# Tuning a minibinder against a CENP-V/GFA domain-containing protein

The target is the CENP-V/GFA domain-containing protein of Microthyrium microscopicum.

Target sequence: MTEPKQVTKFPPPQQGERVTYTGSCHCNAVVYQITHCKLEENEVVTCNCSICTRNGYLFIYAPPEDFEFVTGSDNILTKYKFHKMNSAHYFCPRCGTSIFAVSEAAEFFPGYRGVNVRTLHDVDISKLNLVHLDGKSF

Starting minibinder: SEALRAKLRRIQRRLRIAHEERVKFREHLREKQQEYEELRQRGGSGEDQQRMQMVQAIIRFIQLQINMKTEHIPQIQQEEARTAQQIAAAEAAQ

Structure prediction before any mutation:
Amino acid sequence: MTEPKQVTKFPPPQQGERVTYTGSCHCNAVVYQITHCKLEENEVVTCNCSICTRNGYLFIYAPPEDFEFVTGSDNILTKYKFHKMNSAHYFCPRCGTSIFAVSEAAEFFPGYRGVNVRTLHDVDISKLNLVHLDGKSF
Amino acid sequence: SEALRAKLRRIQRRLRIAHEERVKFREHLREKQQEYEELRQRGGSGEDQQRMQMVQAIIRFIQLQINMKTEHIPQIQQEEARTAQQIAAAEAAQ
Repeated sequence: MTEPKQVTKFPPPQQGERVTYTGSCHCNAVVYQITHCKLEENEVVTCNCSICTRNGYLFIYAPPEDFEFVTGSDNILTKYKFHKMNSAHYFCPRCGTSIFAVSEAAEFFPGYRGVNVRTLHDVDISKLNLVHLDGKSF
Repeated sequence: SEALRAKLRRIQRRLRIAHEERVKFREHLREKQQEYEELRQRGGSGEDQQRMQMVQAIIRFIQLQINMKTEHIPQIQQEEARTAQQIAAAEAAQ
């Protein structure tokens, strides 16, 4: 057996054809579009920290130009941040769907969203290339 | 078509935001370079040395972001040009 592939560059570099994906919370109070290179041909991040484990996050990362709300905005999502974490996690208060996390260490990652791939429409999770981030050691 | 024109407006929004973000990163870079110089000239408490190391890491990261924007912007411009060509072709076929 080989070890799970580990993240070596952050955010993972993107290559190939760029595709626009639509995603939403379950109740559609929030609908968004994200432009990213085709997911099946690129790395998707899984993290072992406790909030990522509980929510089952699979992450891709988008700079501000590549993410756009179609319905809703940051203002209608609930922000959750806890002791000494460098990121804020956003979820729909109506249906509970976790949409993205944003770095609150503004000096390092201003404006990037880690978007929960599980909220994307028409994505087959079983075909994704997962790379592991050791968030427990953080 | 109206669908293609909506797509073009979204691409143009992406391009405007990418330019604005690159300007912000360039401003942040200058601020962090200045902070590093002030710390270096002041000389060193242990706290100053730890902050210098952090600021140096931040500078490297900001430089990577500027480079990524500089590569990304032409790709968005290419998407814009392709979408404009699709609009022209669709209108010529009417």

Every structure here is a computational prediction, and every effect is judged from the modelled interface rather than measured.

## Helix 2 and the target's aromatic residues

The Q65V substitution, in the binder's helix 2, makes predicted binding stronger. The glutamine lies against target Y112 and hydrogen bonds to it, whereas valine has no lasting partner. Further along the helix, binder Q75 gains a hydrogen bond to target R18. The local contacts do not explain the gain, though they suggest that the bond to Y112 is dispensable. This mutant becomes the parent sequence, the best design so far, on which each new mutant is built and against which it is judged.

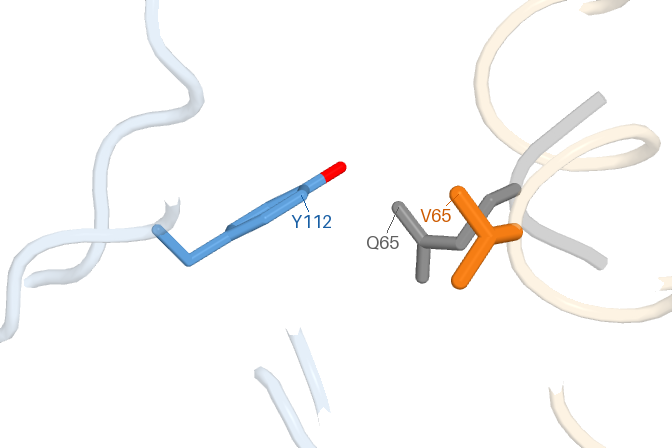
Q65V near target Y112, with the old side chain in gray, the new one in orange and target residues in blue. Dashes in these pictures mark polar contacts in a single prediction; the text counts only contacts that most of the models share.

With R10K/I58V/E79F, predicted binding is far weaker, and no reliable complex emerges. In the parent sequence, R10 on helix 1 grazes target Q33, while on helix 2, I58 rests on target E107 and E79 forms a salt bridge with target R18. Phenylalanine cannot keep that charge pair and valine has less reach than isoleucine, but the effects cannot be separated.

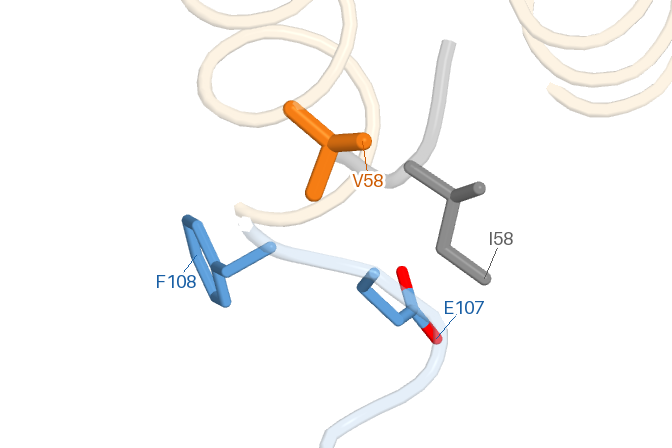
I58V beside target E107 and F108.

I17A/F61I/K69Y also leaves predicted binding much weaker, without a dependable pose. Binder I17 normally covers target P64 and E65, F61 sits against target F108, F109 and P110, and K69 pairs with the charge of target E65. Trimming or reshaping the hydrophobic side chains while removing the lysine's charge may undermine several footholds at once.

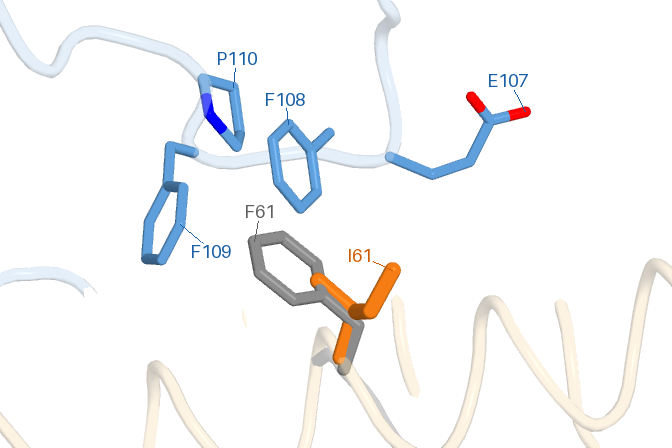
F61I, laid onto the parent's pose, with target E107, F108, F109 and P110.

Predicted binding is stronger for F61L. Leucine gives up the phenylalanine's contact with target P110 but stays against F108 and F109, so this aromatic patch does not appear to need an aromatic partner. A smaller hydrophobic side chain may simply fit more comfortably. L61 joins V65 in the parent sequence.

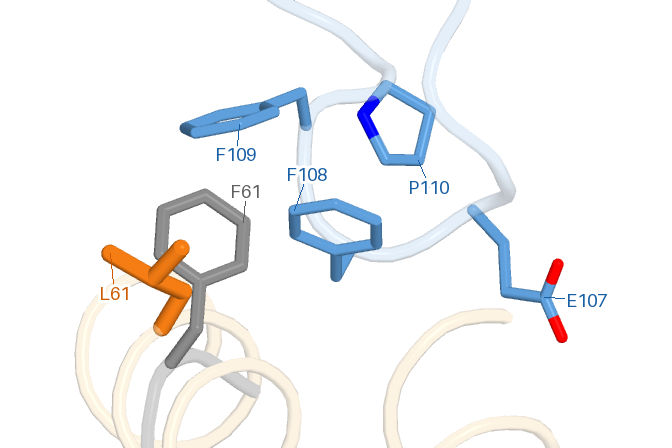
F61L facing target E107, F108, F109 and P110.

## Helix 1 and the target's P64 to D66 segment

E21M gives weaker predicted binding and is not kept. Both glutamate and methionine lie against target P64, and the mutant even adds contact between binder I58 and target E107 and a hydrogen bond from binder K69 to target Y112. A nonpolar side chain seems a natural match for proline, and the contacts leave the decline unexplained.

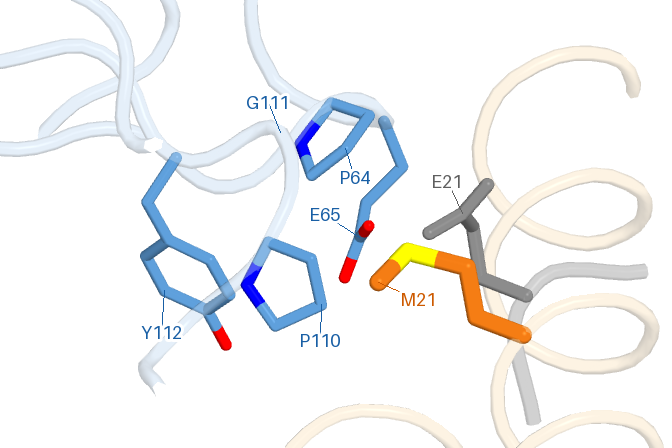
E21M with target P64, E65, P110, G111 and Y112.

For R14E, predicted binding is far weaker, and the binder finds no convincing placement. The arginine lies along target T35 and E65 and forms a salt bridge with D66, although it also sits near the like charge of target R18. Glutamate would relieve that repulsion but bring a negative charge to the acidic E65 and D66. This single substitution suggests that matching the acidic residues matters more.

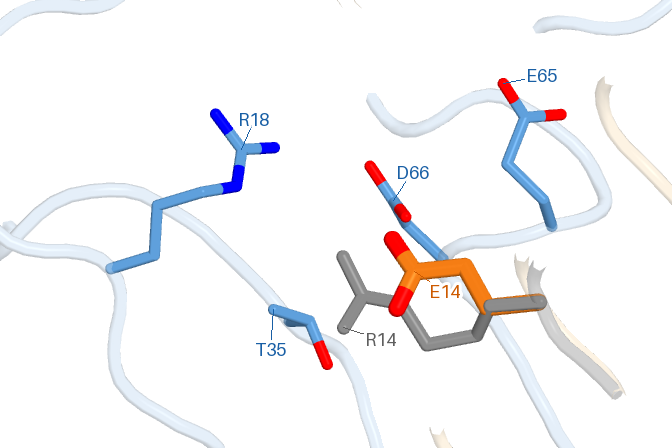
R14E, laid onto the parent's pose, among target R18, T35, E65 and D66.

## Around the target's A106 to P110 loop

The mutant E21M/F25Q/V65Q has stronger predicted binding. M21 again rests on target P64, and Q25 lets go of target P110, which the phenylalanine touched. The restored Q65 takes a different role from the one it had at the start, lying against target F109 and hydrogen bonding to the backbone of E107 and F109. Binder I58 also gains contact with target E107, and M68 with target P11.

A glutamine amide can both donate and accept hydrogen bonds, which suits an exposed loop backbone. Still, no one substitution can take the credit. E21M was unfavorable alone and replacing Q65 was favorable earlier, so their value appears to depend on their neighbors. All three enter the parent sequence.

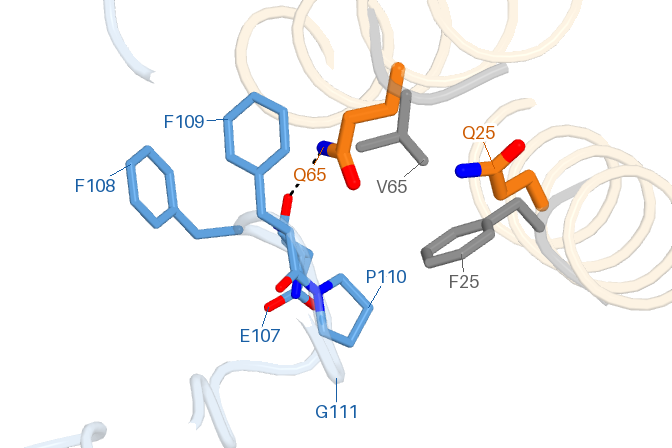
V65Q and F25Q beside target E107, F108, F109, P110 and G111.

R13M/Q65M/E79W makes predicted binding much weaker, with no trustworthy pose. Methionine cannot reproduce the salt bridge from binder R13, on helix 1, to target E68, or the hydrogen bonds from Q65 to the loop backbone. Tryptophan adds bulk where E79 now only brushes target R18. Any of these could contribute.

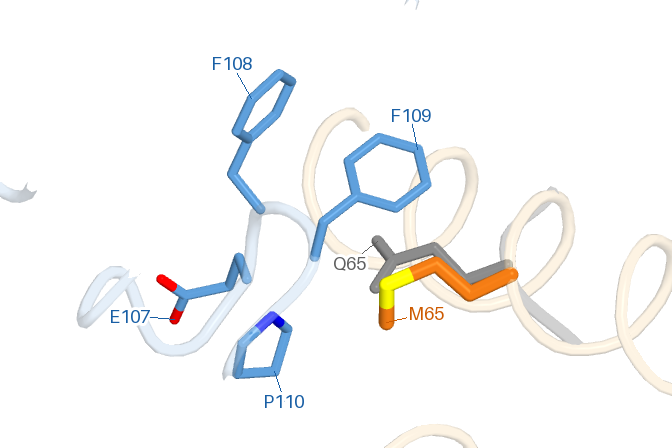
Q65M, laid onto the parent's pose, with target E107, F108, F109 and P110.

Predicted binding is far weaker with R13M/K32R/Q65E as well. M13 loses hold of target E68, while R32 turns a glancing contact with target E107 into a salt bridge. The binder's new glutamate at 65 touches target F109 and Y112 and keeps the bond to the F109 backbone, but not the one to E107, plausibly because a carboxylate cannot donate a hydrogen bond.

Nearby contacts shift too: binder M21 and Q25 reach target P110, while H28 leaves target E107 and M68 leaves target P11. A new salt bridge evidently need not make up for losses elsewhere.

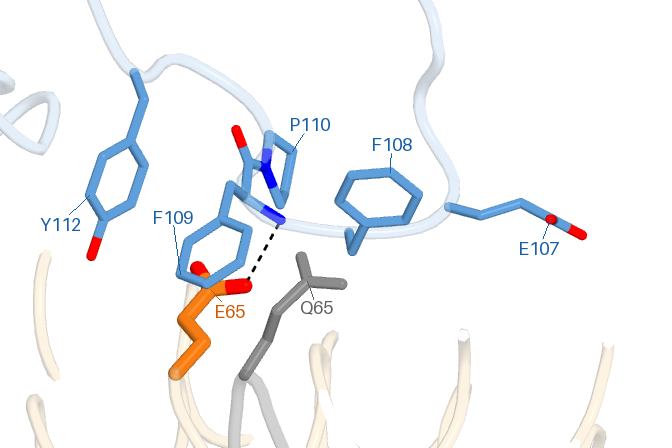
Q65E with target E107, F108, F109, P110 and Y112.

E31A leaves predicted binding essentially unchanged. Neither glutamate nor alanine at this helix 1 position makes steady contact with the target, which fits the neutral result. The parent sequence keeps E31.

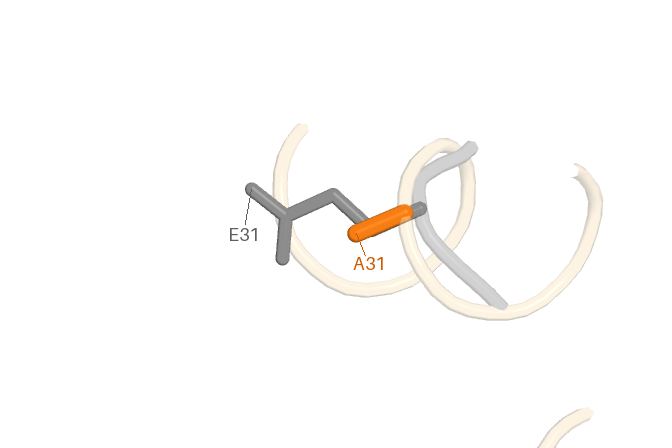
E31A, with no target residue close enough to be drawn.

## The target's acidic stretch and the hydrophobic contacts nearby

With I76H, in helix 2, predicted binding becomes much weaker. Isoleucine only skims target E65, and histidine only skims target R18 and D66, so the telling changes lie elsewhere. Binder R14 loses its salt bridge to D66 and its contact with T35, and binder H72 comes away from E65, although R13 gains a hydrogen bond to the backbone of target F67. The isoleucine may help position the residues that do the binding, a job for which a polar ring could be poorly suited.

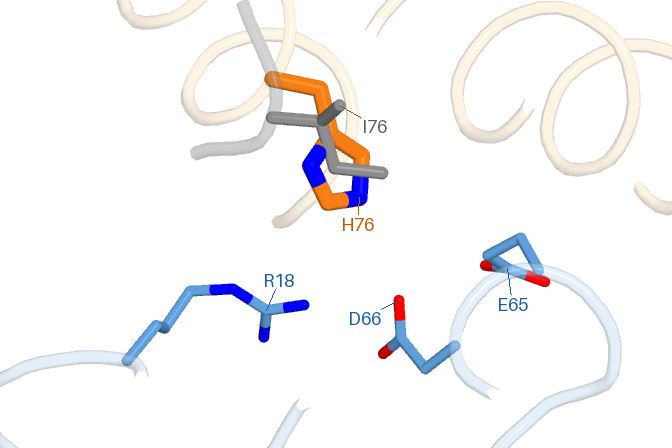
I76H near target R18, E65 and D66.

R13E/A18K/E79I yields far weaker predicted binding and no settled complex. Reversing the charge at binder position 13 sets a glutamate against target E68, a likely source of repulsion. Lysine could in principle pair with target E65, but may not fit where the small A18 sits against it. Isoleucine at 79 replaces only a light touch on target R18.

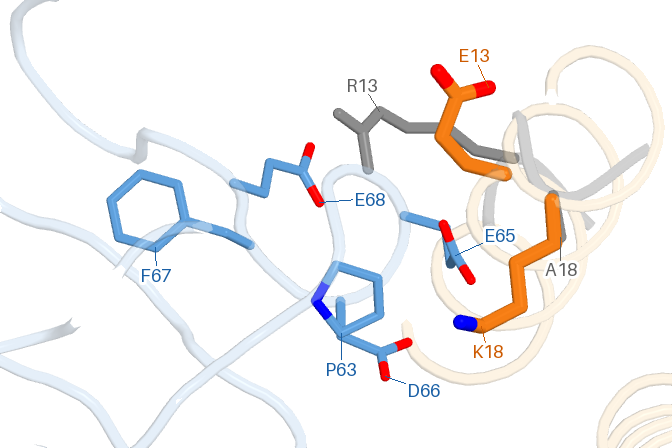
R13E and A18K, laid onto the parent's pose, with target P63, E65, D66, F67 and E68.

Much weaker predicted binding also follows R13V/R14K/I17F, again with an uncertain pose. Valine cannot form the salt bridge to target E68. Lysine keeps the charge that faces target D66 but lacks arginine's broad, flat end group, and phenylalanine may crowd target P64 and E65 where isoleucine fits. These causes cannot be told apart.

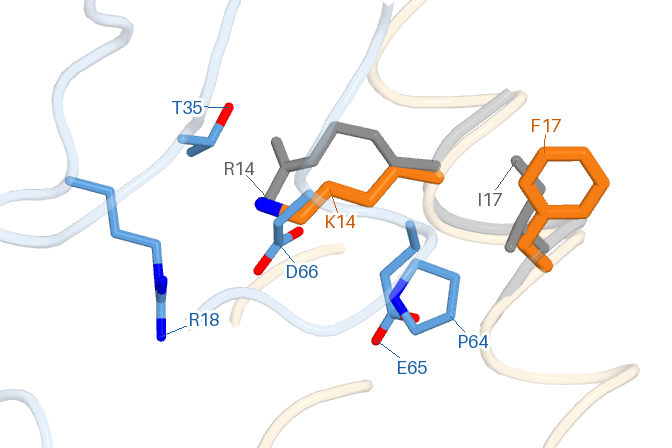
R14K and I17F, laid onto the parent's pose, with target R18, T35, P64, E65 and D66.

For M21K/L61P/I76L, predicted binding is far weaker, and no credible placement is found. Lysine brings a charge to the contact with target P64, and leucine changes the branching of a side chain that just reaches target E65. Proline is a particular suspect, since it removes the leucine lying on target F108 and tends to kink a helix, but it is not tested alone.

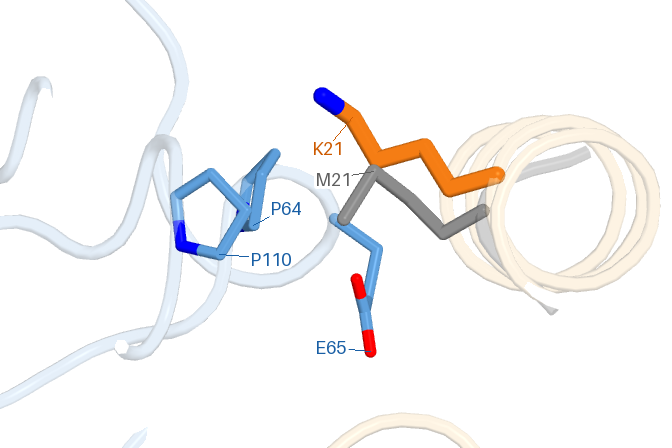
M21K, laid onto the parent's pose, near target P64, E65 and P110.

R13H/L61E/E79M has much weaker predicted binding. H13 still touches target E68 but forms no salt bridge, and M79 has no steady partner. E61 lies against target F108 and F109, an awkward setting for a negative charge. Binder Q65 also loses its hydrogen bonds to the loop backbone, and M68 leaves target P11. Gains elsewhere, including a salt bridge from binder R51 to target E107, apparently fail to compensate.

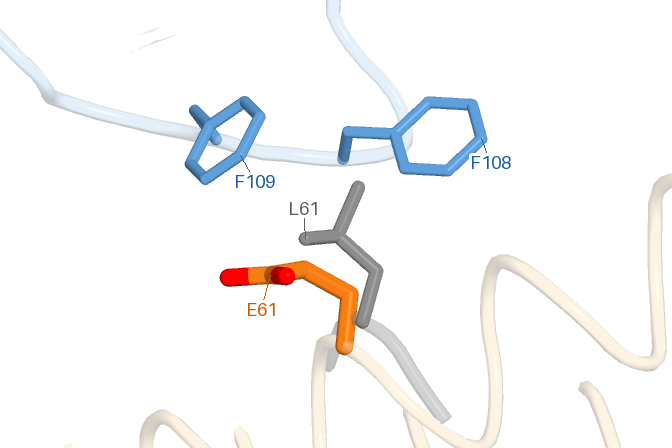
L61E against target F108 and F109, with the parent laid onto the mutant's pose.

## The rim of the interface and the target's strands

I11T/P74A/E80L makes predicted binding stronger. None of these binder positions has a steady target contact before or after, yet binder R10 now lies against target T20 and hydrogen bonds to it. The effect is presumably indirect. Replacing proline with helix-friendly alanine could make helix 2 more regular, though the credit belongs to the three substitutions together. All are carried into the parent sequence.

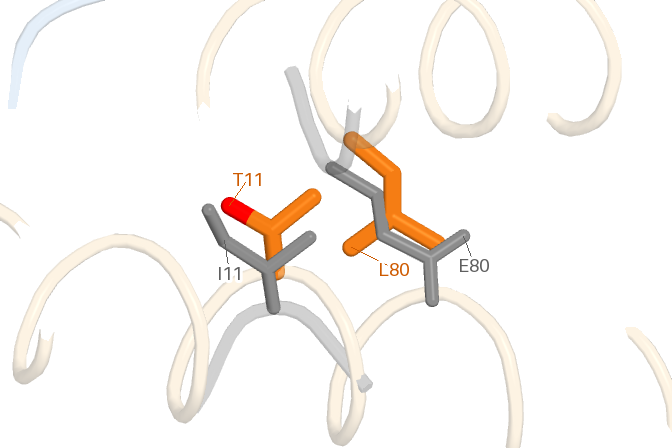
I11T and E80L, with no target residue close enough to be drawn.

Predicted binding stays about the same with E79Q. In the current parent sequence, E79 forms a salt bridge with target R18, and glutamine keeps the contact without the charge. That salt bridge seems to add little, as is common for pairs exposed to water. E79 stays.

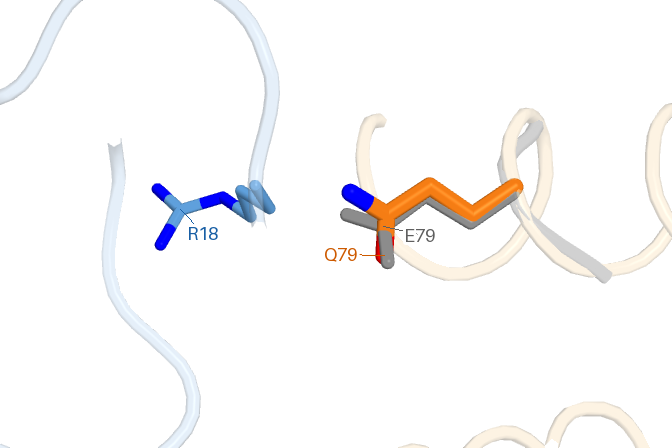
E79Q beside target R18.

A18H makes predicted binding far weaker and leaves no reliable pose. The alanine's methyl group sits directly against target E65, and a histidine ring probably has no room there. The earlier mutant carrying A18K is consistent with the same size limit.

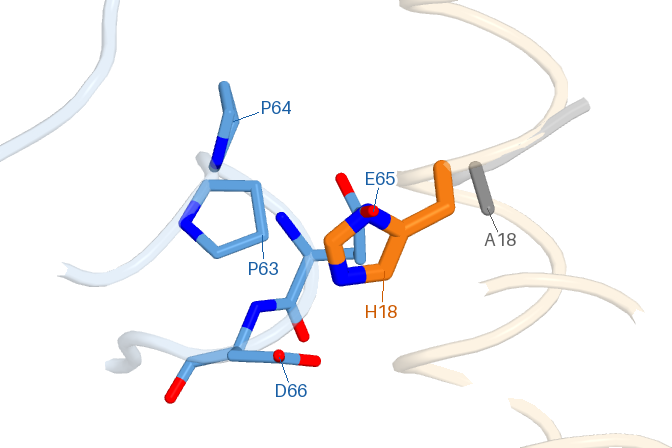
A18H, laid onto the parent's pose, with target P63, P64, E65 and D66.

With R10F/R13M/Q65N, predicted binding is much weaker. F10 gives up the hydrogen bond to target T20 and leans on E68 instead. M13 also touches E68, but loses both the salt bridge and the arginine's hydrogen bond to the backbone of target F67. The shorter N65 reaches the backbone of target E107 but no longer engages F109, and binder M68 again leaves target P11. Nonpolar contact seems a poor replacement for this polar network, though the separate costs are unknown.

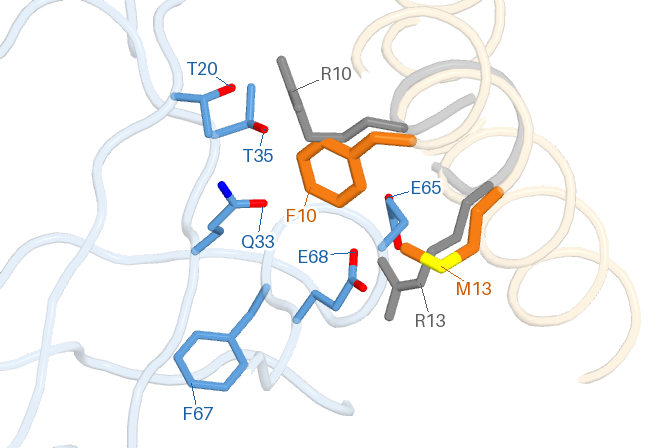
R10F and R13M with target T20, Q33, T35, E65, F67 and E68.

## The whole interface

The best design is the parent sequence that emerged from I11T/P74A/E80L. It differs from the start by I11T/E21M/F25Q/F61L/P74A/E80L, with position 65 back to glutamine. Its predicted binding is far stronger than that of the starting design, and its interface is modelled with confidence.

Final sequence: SEALRAKLRRTQRRLRIAHEMRVKQREHLREKQQEYEELRQRGGSGEDQQRMQMVQAIIRLIQLQINMKTEHIAQIQQELARTAQQIAAAEAAQ

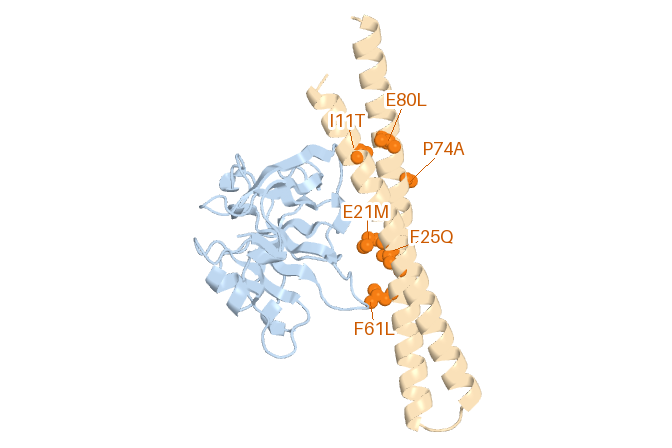
The final complex, with the target in pale blue, the binder in pale orange and side chains that differ from the start as orange spheres.

Along the target's acidic stretch, the predictions favor positive charge: binder R13 at target E68, R14 at D66 and K69 at E65, with H72 hydrogen bonding to D66. The evidence is most direct for R14, since R13 and K69 change only alongside other residues. Beside them, the favored design has a small A18 against target E65, with I17 and M21 covering P64, though methionine does well only in combination.

At the target's loop, the predictions favor a medium hydrophobic side chain such as L61 against F108, supported by I58 and M68. In the final context, Q65 bonds to the loop backbone, while H28 and K32 meet target E107. At the rim, binder R10 and Q75 hydrogen bond to target T20 and R18, and the charges at binder positions 31 and 79 appear optional.

The predictions argue against acidic residues at binder positions 13 and 14, bulk at 18 and histidine in place of I76. With less certainty, they also argue against charge or proline at 61 and against trading the arginines of helix 1 for nonpolar side chains.